Designing a minibinder against Lamin-C

The starting design is a 91-residue helical minibinder that sits across the beta strands of the lamin tail domain (LTD) of Drosophila melanogaster Lamin-C. Nothing here was measured in a laboratory: the structures and binding effects are all computed predictions.

Target sequence: SEYSVNAAAKGDLEIIEADVEGRFIKLHNKGTEEINLTGWQLTRIAGDEELAFKFSRGSKVLGGASVTIWSVDAGTAHDPPNNLVMKKKWPVANSMRSVLANADKEDVASYDRVR

Starting design: MAEKLKLTEKEKKILKFYLKAYEKVFGDDPELRRLKKGQVPSRPPVSLKAYKYMRRLRKRGEVPVTEEEQLKFSQKLDKLAERVRRERRRR

Predicted complex (target, then binder):
């Protein structure tokens, strides 16, 4: 089957990878300034399932750096600020949409995979 | 500067339902008005809430557009908006 991937962002923080097997979602700060992630939310919709991950107080991503949000079963150590492990698994389906919202609940980045 | 969208007949249909969803969720805003005029948006029109509203309509049979078609249209708008944004930065 044929598929397409699209990422879009309003600012410097982008979703650059959303693993099709649901092991992780990776954000990258393409700017030079640190971004405070406190209160931001990353949501993935896959089929009829939805999971939201809320960034805890103190979460951040430095300019030029990435932060990866790992599923519970990915086997990765929780190592803030760049590697965050959540207690659930990212849902998977043939078509998937990941959306990042800032602390003001504005959607600012997306990453879509469709068949 | 206000580039016009060049859409197929199917894409015009998708835009009609997308605008309805966007307006229902966000009300009137500048990007909605730009799209209603058939103009390329100035920023990628990212919206989880509008996407979920459209999903609900599709499940009820009220929108004759597949999820794949909707997402591909959204990708087209995002790419066009990003191109316009890059061109403005060079000025």
């Amino acid at each position: 089957s044929e598929y397409s991937v699209n990422a879009a962002a309003k600012g410097d923080l982008e979703i650059i990878e959303a693993d099709v097997e649901g092991r992780f979602i990776k954000l990258h700060n393409k700017g030079t300034e640190e971004i405070n992630l406190t209160g931001w939310q990353l949501t993935r919709i896959a089929g009829d399932e939805e999971l939201a991950f809320k960034f805890s107080r103190g979460s951040k991503v430095l300019g030029g750096a990435s932060v990866t949000i790992w599923s519970v079963d990915a086997g990765t150590a929780h190592d803030p600020p760049n590697n965050l492990v959540m207690k659930k698994k990212w849902p998977v389906a043939n078509s998937m949409r990941s959306v990042l919202a800032n602390a003001d609940k504005e959607d600012v980045a997306s990453y879509d995979r469709v068949r | 500067m206000a580039e016009k969208l060049k859409l197929t007949e199917k894409e015009k249909k998708i835009l009609k339902f997308y605008l309805k969803a966007y307006e229902k969720v966000f009300g009137d805003d500048p990007e909605l008005r730009r799209l209603k005029k058939g103009q390329v948006p100035s920023r990628p029109p990212v919206s989880l809430k509008a996407y979920k509203y459209m999903r609900r309509l599709r499940k009820r049979g009220e929108v004759p557009v597949t999820e794949e078609e909707q997402l591909k249209f959204s990708q087209k708008l995002d790419k066009l908006a990003e191109r316009v944004r890059r061109e403005r930065r060079r000025r």

A binder loop lays Val46 against target Asp107, Ala109 and Ser110. Helix 3 surrounds target Ile45 and forms salt bridges to target Asp48 and Glu50. Helix 4 covers target Val114 and hydrogen-bonds along the target stretch from Ser4 to Lys10. Each step makes substitutions in the incumbent, the best binder so far, and is compared with it.

1. Problem: What do p.Val46Ser in the loop and p.Asp78Glu in helix 4 do? Solution: The variant ranks lower, with no reliable placement. Serine may give up valine's nonpolar contact, while the longer glutamate may disturb the hydrogen bond to target Asn6.

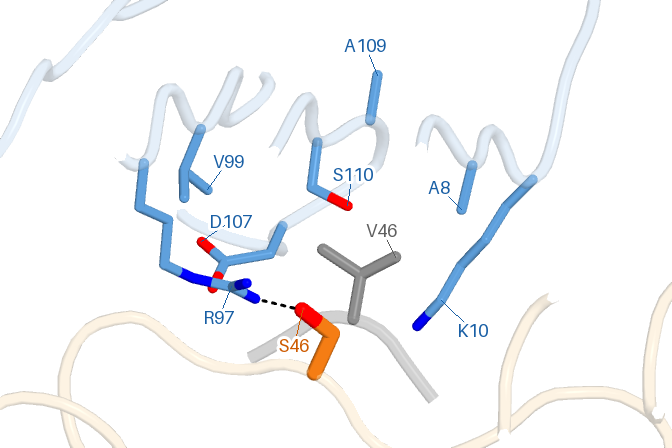
Binder p.Val46Ser, with the old side chain gray, the new one orange, and target residues including Asp107, Ala109 and Ser110 blue. Dashes in these pictures mark polar contacts in a single prediction; a bond that most other predictions lack is treated as absent in the text.

2. Problem: How do p.Pro45His, p.Leu48Phe and p.Gln75Lys fare? Solution: They come out behind, and the pose is uncertain. In helix 3, Leu48 nestles among target Thr43, Ile45 and Val99, where a rigid ring may fit poorly.

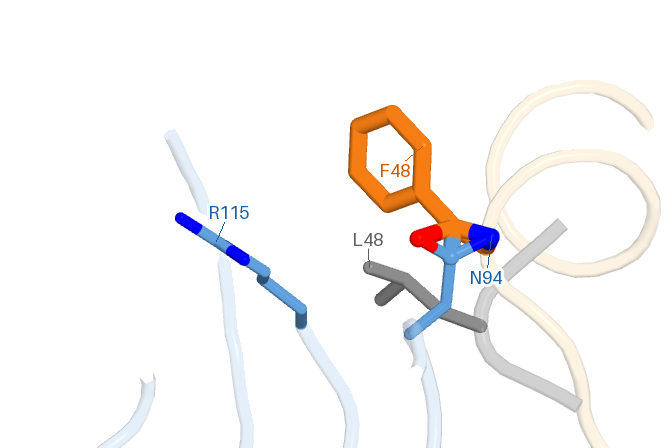
Binder p.Leu48Phe, with the old binder overlaid on the new pose, and target Asn94 and Arg115.

3. Problem: What about two loop glutamines, p.Arg43Gln and p.Val46Gln? Solution: The pair ranks lower and cannot be placed dependably. Arg43 normally leans on target Lys10, and a polar amide may be a poor replacement for Val46's compact hydrocarbon.

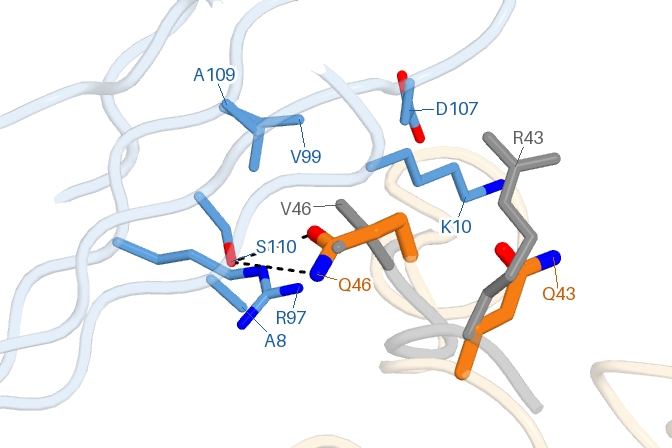
Binder p.Val46Gln and p.Arg43Gln with target Lys10, Asp107 and Ala109.

4. Problem: What follows from p.Tyr51Trp and p.Arg85Trp? Solution: The prediction puts them behind, without a clear pose. Tryptophan may crowd Tyr51's spot against target Ile45 and Arg97, and is unlikely to reproduce Arg85's hydrogen bonds to the backbone of target Ala9 and Lys10.

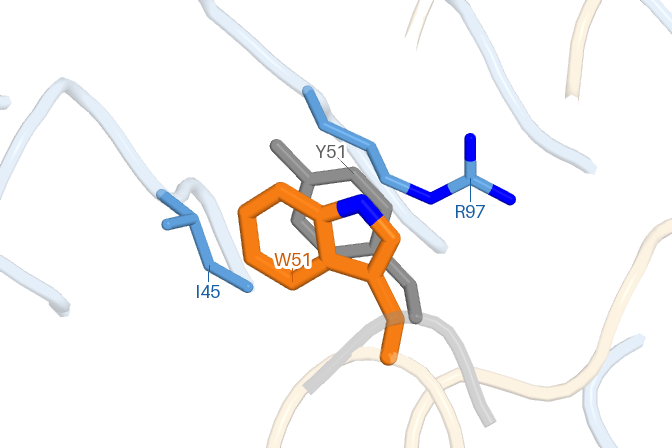
Binder p.Tyr51Trp with target Ile45 and Arg97.

5. Problem: How does p.Val46Ser do alongside p.Ser47Asn and p.Gln75Ser? Solution: It ranks lower, with its placement unresolved. Besides trimming the loop, this shortens Gln75, perhaps leaving its target partners Ser4 and Asn6 out of reach.

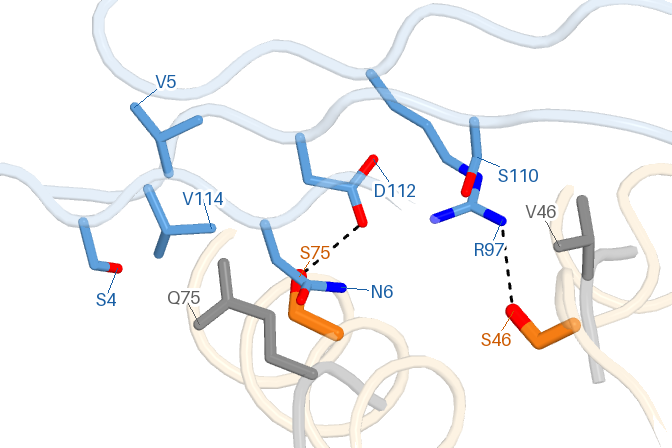
Binder p.Val46Ser and p.Gln75Ser with target Ser4, Asn6 and Ser110.

6. Problem: What happens with p.Pro44Met and p.Arg55Thr? Solution: The design comes out behind, and its new contacts are unclear. Pro44 rests on target Ala8 and may stiffen the loop. Threonine is probably too short to copy Arg55, which lies along target Ile45 and hydrogen-bonds to the target's Gly47 backbone.

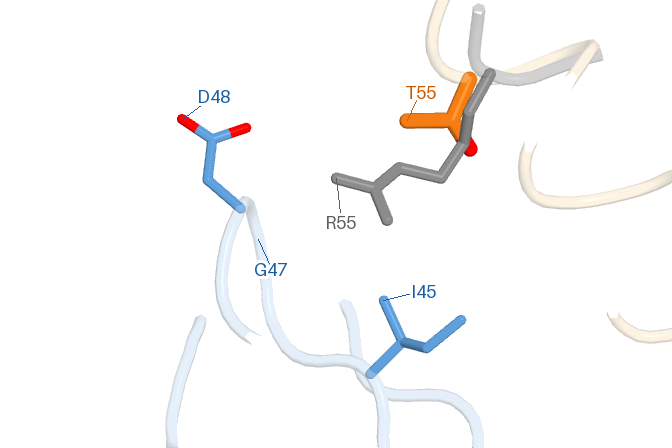
Binder p.Arg55Thr with target Ile45, Gly47 and Asp48.

7. Problem: And p.Arg43Lys with p.Val46Ser? Solution: This ranks lower, with no trustworthy pose. Lysine preserves the charge, so suspicion falls on the recurring serine, although it is never tested alone.

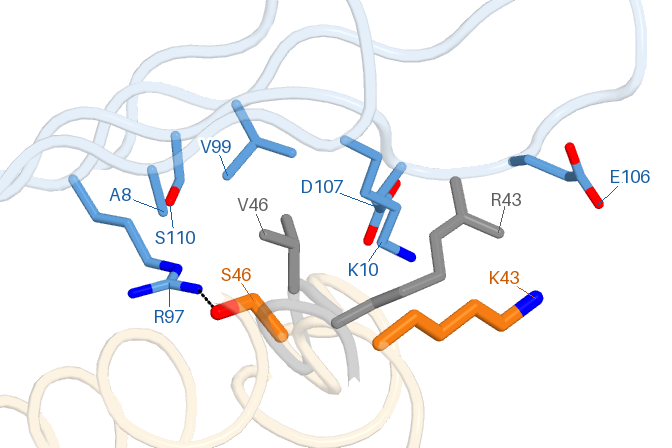
Binder p.Val46Ser and p.Arg43Lys with target Lys10, Asp107 and Ser110.

8. Problem: How does p.Tyr51Trp combine with p.Glu67Thr, p.Leu71Ile and p.Glu82Tyr in helix 4? Solution: The incumbent stays ahead. Isoleucine's branching might upset Leu71's fit against target Val114, but four substitutions and a doubtful pose leave the cause open.

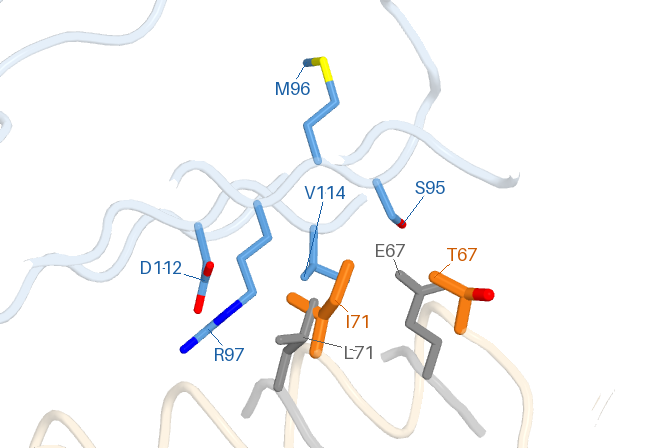
Binder p.Leu71Ile and p.Glu67Thr with target Ser95, Arg97 and Val114.

9. Problem: What comes of p.Ser47Asn, p.Leu48Ile and p.Arg85Phe? Solution: The result is a lower rank and an unsettled pose. Phenylalanine cannot donate Arg85's hydrogen bonds, and the patch around target Val99 may prefer leucine's shape.

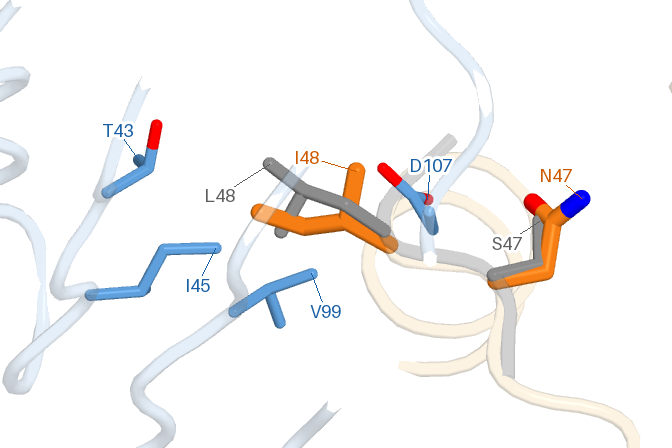
Binder p.Leu48Ile and p.Ser47Asn with target Thr43, Ile45 and Val99.

10. Problem: Where do p.Pro44Trp, p.Tyr51Met and p.Glu68Lys land? Solution: They land behind the incumbent, with no reliable docking. The set removes the ring lying on target Ile45 and Arg97 and puts a positive charge near target Arg115, either of which could hurt.

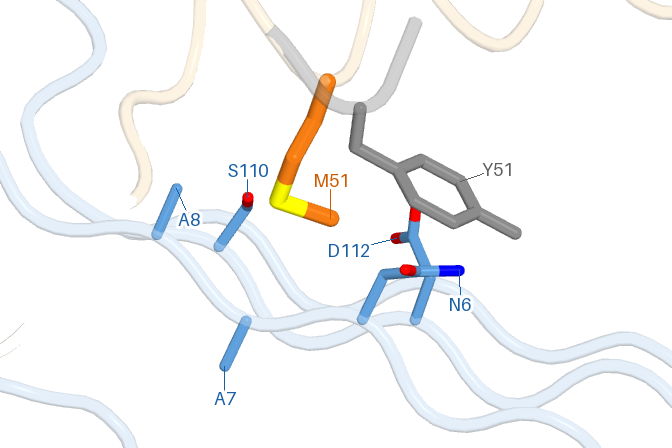
Binder p.Tyr51Met, with the old binder overlaid on the new pose, and target Asn6, Ala8 and Ser110.

11. Problem: What do p.Val46Leu, p.Gln75Met and p.Asp78Asn do? Solution: The design ranks far higher and becomes the incumbent. Leu46 keeps target Asp107 and trades target Ala109 and Ser110 for Ala8, Lys10 and Val108. Met75 gives up a hydrogen bond but spans target Ser4 to Asn6 and Asp112 to Val114. Asn78 retains the bond to target Asn6, and Arg55 gains one to the target's Asp48 backbone. Broader nonpolar packing is a plausible cause, though no substitution is isolated.

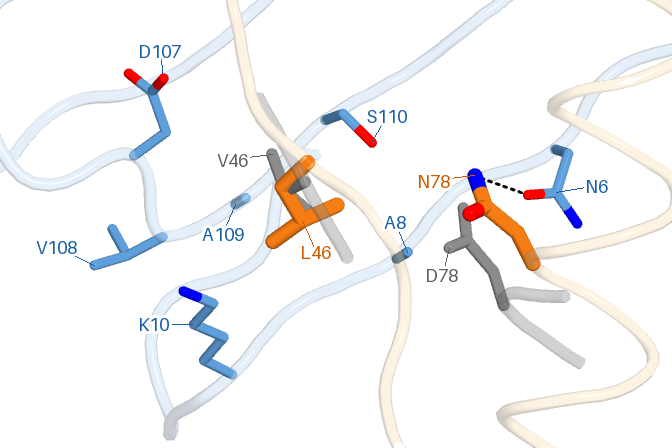
Binder p.Val46Leu and p.Asp78Asn with target Asn6, Ala8, Lys10 and Val108.

12. Problem: How does helix 3 respond to p.Leu48Phe and p.Lys52Ile? Solution: The variant falls far behind, its position uncertain. Isoleucine cannot form Lys52's salt bridge to target Glu50, and phenylalanine may crowd target Thr43 and Val99.

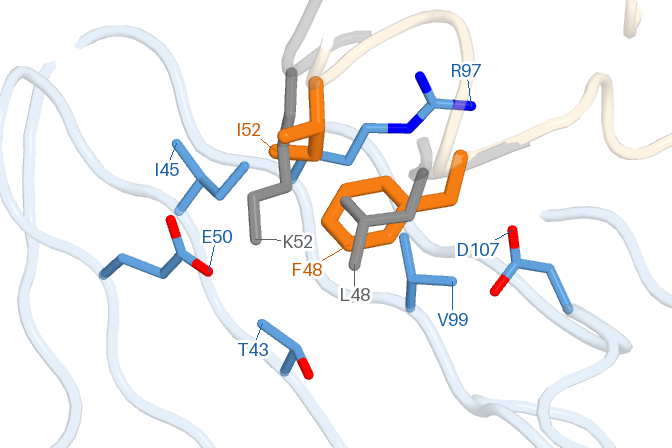
Binder p.Leu48Phe and p.Lys52Ile with target Thr43, Glu50 and Val99.

13. Problem: What about p.Ser47Tyr, p.Lys59Asp and p.Glu68His? Solution: They rank far lower, with no dependable pose. Aspartate may repel nearby target Asp48, while histidine may disrupt Glu68's hydrogen bond to target Ser95.

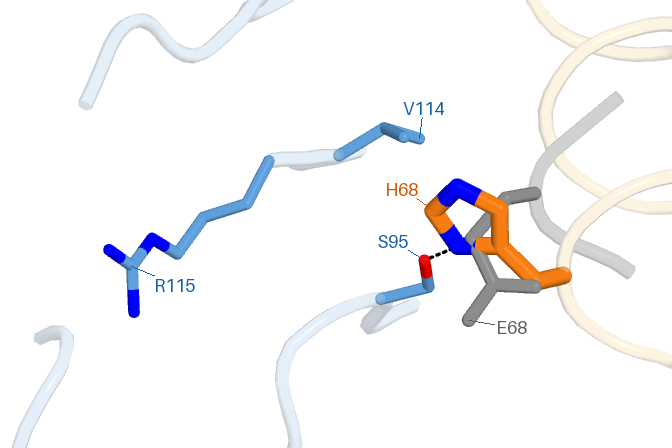
Binder p.Glu68His with target Ser95, Val114 and Arg115.

14. Problem: How do p.Lys52Arg and p.Val65Phe compare? Solution: They come out about level and are not kept. Arginine preserves both the contact with target Ile45 and the bridge to target Glu50. Loop position 65 has no lasting target contact either way.

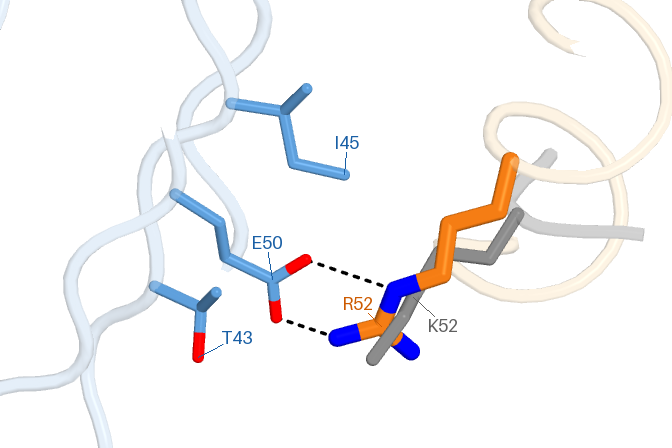
Binder p.Lys52Arg with target Thr43, Ile45 and Glu50.

15. Problem: What follows from p.Lys52Asn, p.Glu67Val and p.Asn78His? Solution: The prediction places them far behind. Neutral Asn52 only grazes target Glu50, Val67 brushes target Ile45 and Gly47, and His78 still bonds to target Asn6. Losing position 52's salt bridge and the loop's contacts with target Ala8 and Lys10 may outweigh gains such as Arg55's new bridge to target Glu50.

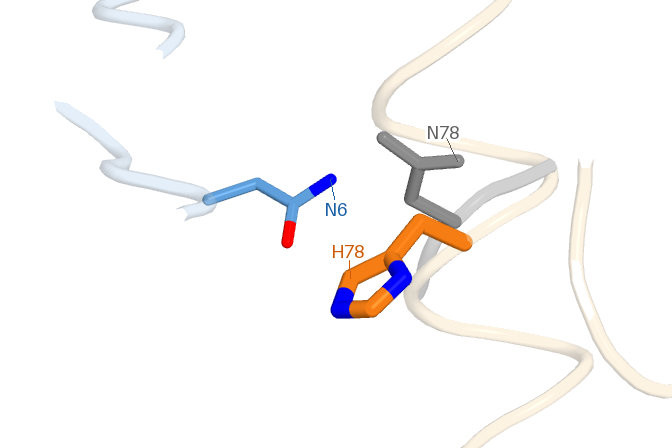
Binder p.Asn78His, with the old binder overlaid on the new pose, and target Asn6.

16. Problem: What if p.Lys52Arg comes with p.Phe26Ala, p.Arg33Glu and p.Pro45Met? Solution: This comes out far ahead, and all four carry forward. Arg52 leaves target Ile45 but bridges to target Glu50, now joined by Arg55, while Asn78 loses its contacts. The other three new residues make no steady target contact. Since Arg52 also appears in the level step 14, the contacts do not fully explain the gain.

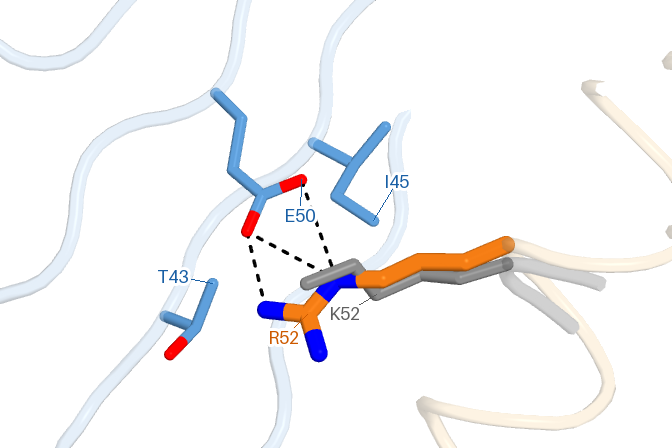
Binder p.Lys52Arg with target Thr43, Ile45 and Glu50.

17. Problem: What do the charge reversals p.Lys24Glu in helix 1 and p.Lys49Glu in helix 3 do? Solution: The design ranks higher and takes over as incumbent. Lys49 only skims target Asp107, neither glutamate stays in touch with the target, and Arg55 loses its bridge to target Glu50. These contacts offer no explanation.

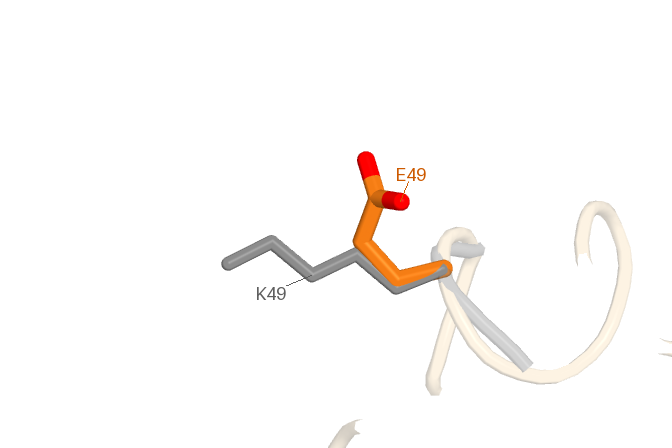
Binder p.Lys49Glu, with no target residue close enough to draw.

The best design combines steps 11, 16 and 17. It ranks far higher than the start, and its interface is predicted with confidence.

Final design: MAEKLKLTEKEKKILKFYLKAYEEVAGDDPELERLKKGQVPSRPMLSLEAYRYMRRLRKRGEVPVTEEEQLKFSMKLNKLAERVRRERRRR

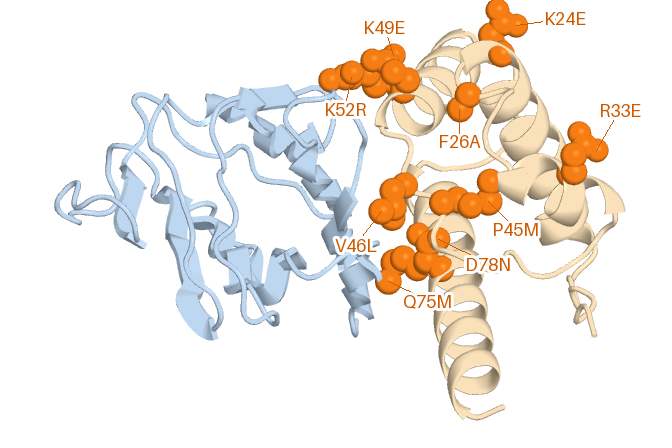
The final complex, with the target pale blue, the binder pale orange, and side chains that differ from the start as orange spheres.

What does this target want from a binder? Every step bundles substitutions, so preferences at single positions are inferences. The predictions favor nonpolar side chains across its strands: binder Leu46 by target Val108 and Ala109, binder Leu48 and Tyr51 around target Ile45, and binder Leu71 and Met75 over target Val114. They also favor long, positive side chains on helix 3, with Arg52 pairing with target Glu50, Lys59 with target Asp48, and Arg55 bonding to the target's Gly47 backbone. On helix 4, Arg85 supplies a hydrogen bond to the target's Ala9 backbone.

The predictions argue against polar residues at binder position 46, serine or lysine at 75, neutral residues at 52, an acid at 59, aromatic rings at 85, and the replacements tried for Leu48 and Tyr51.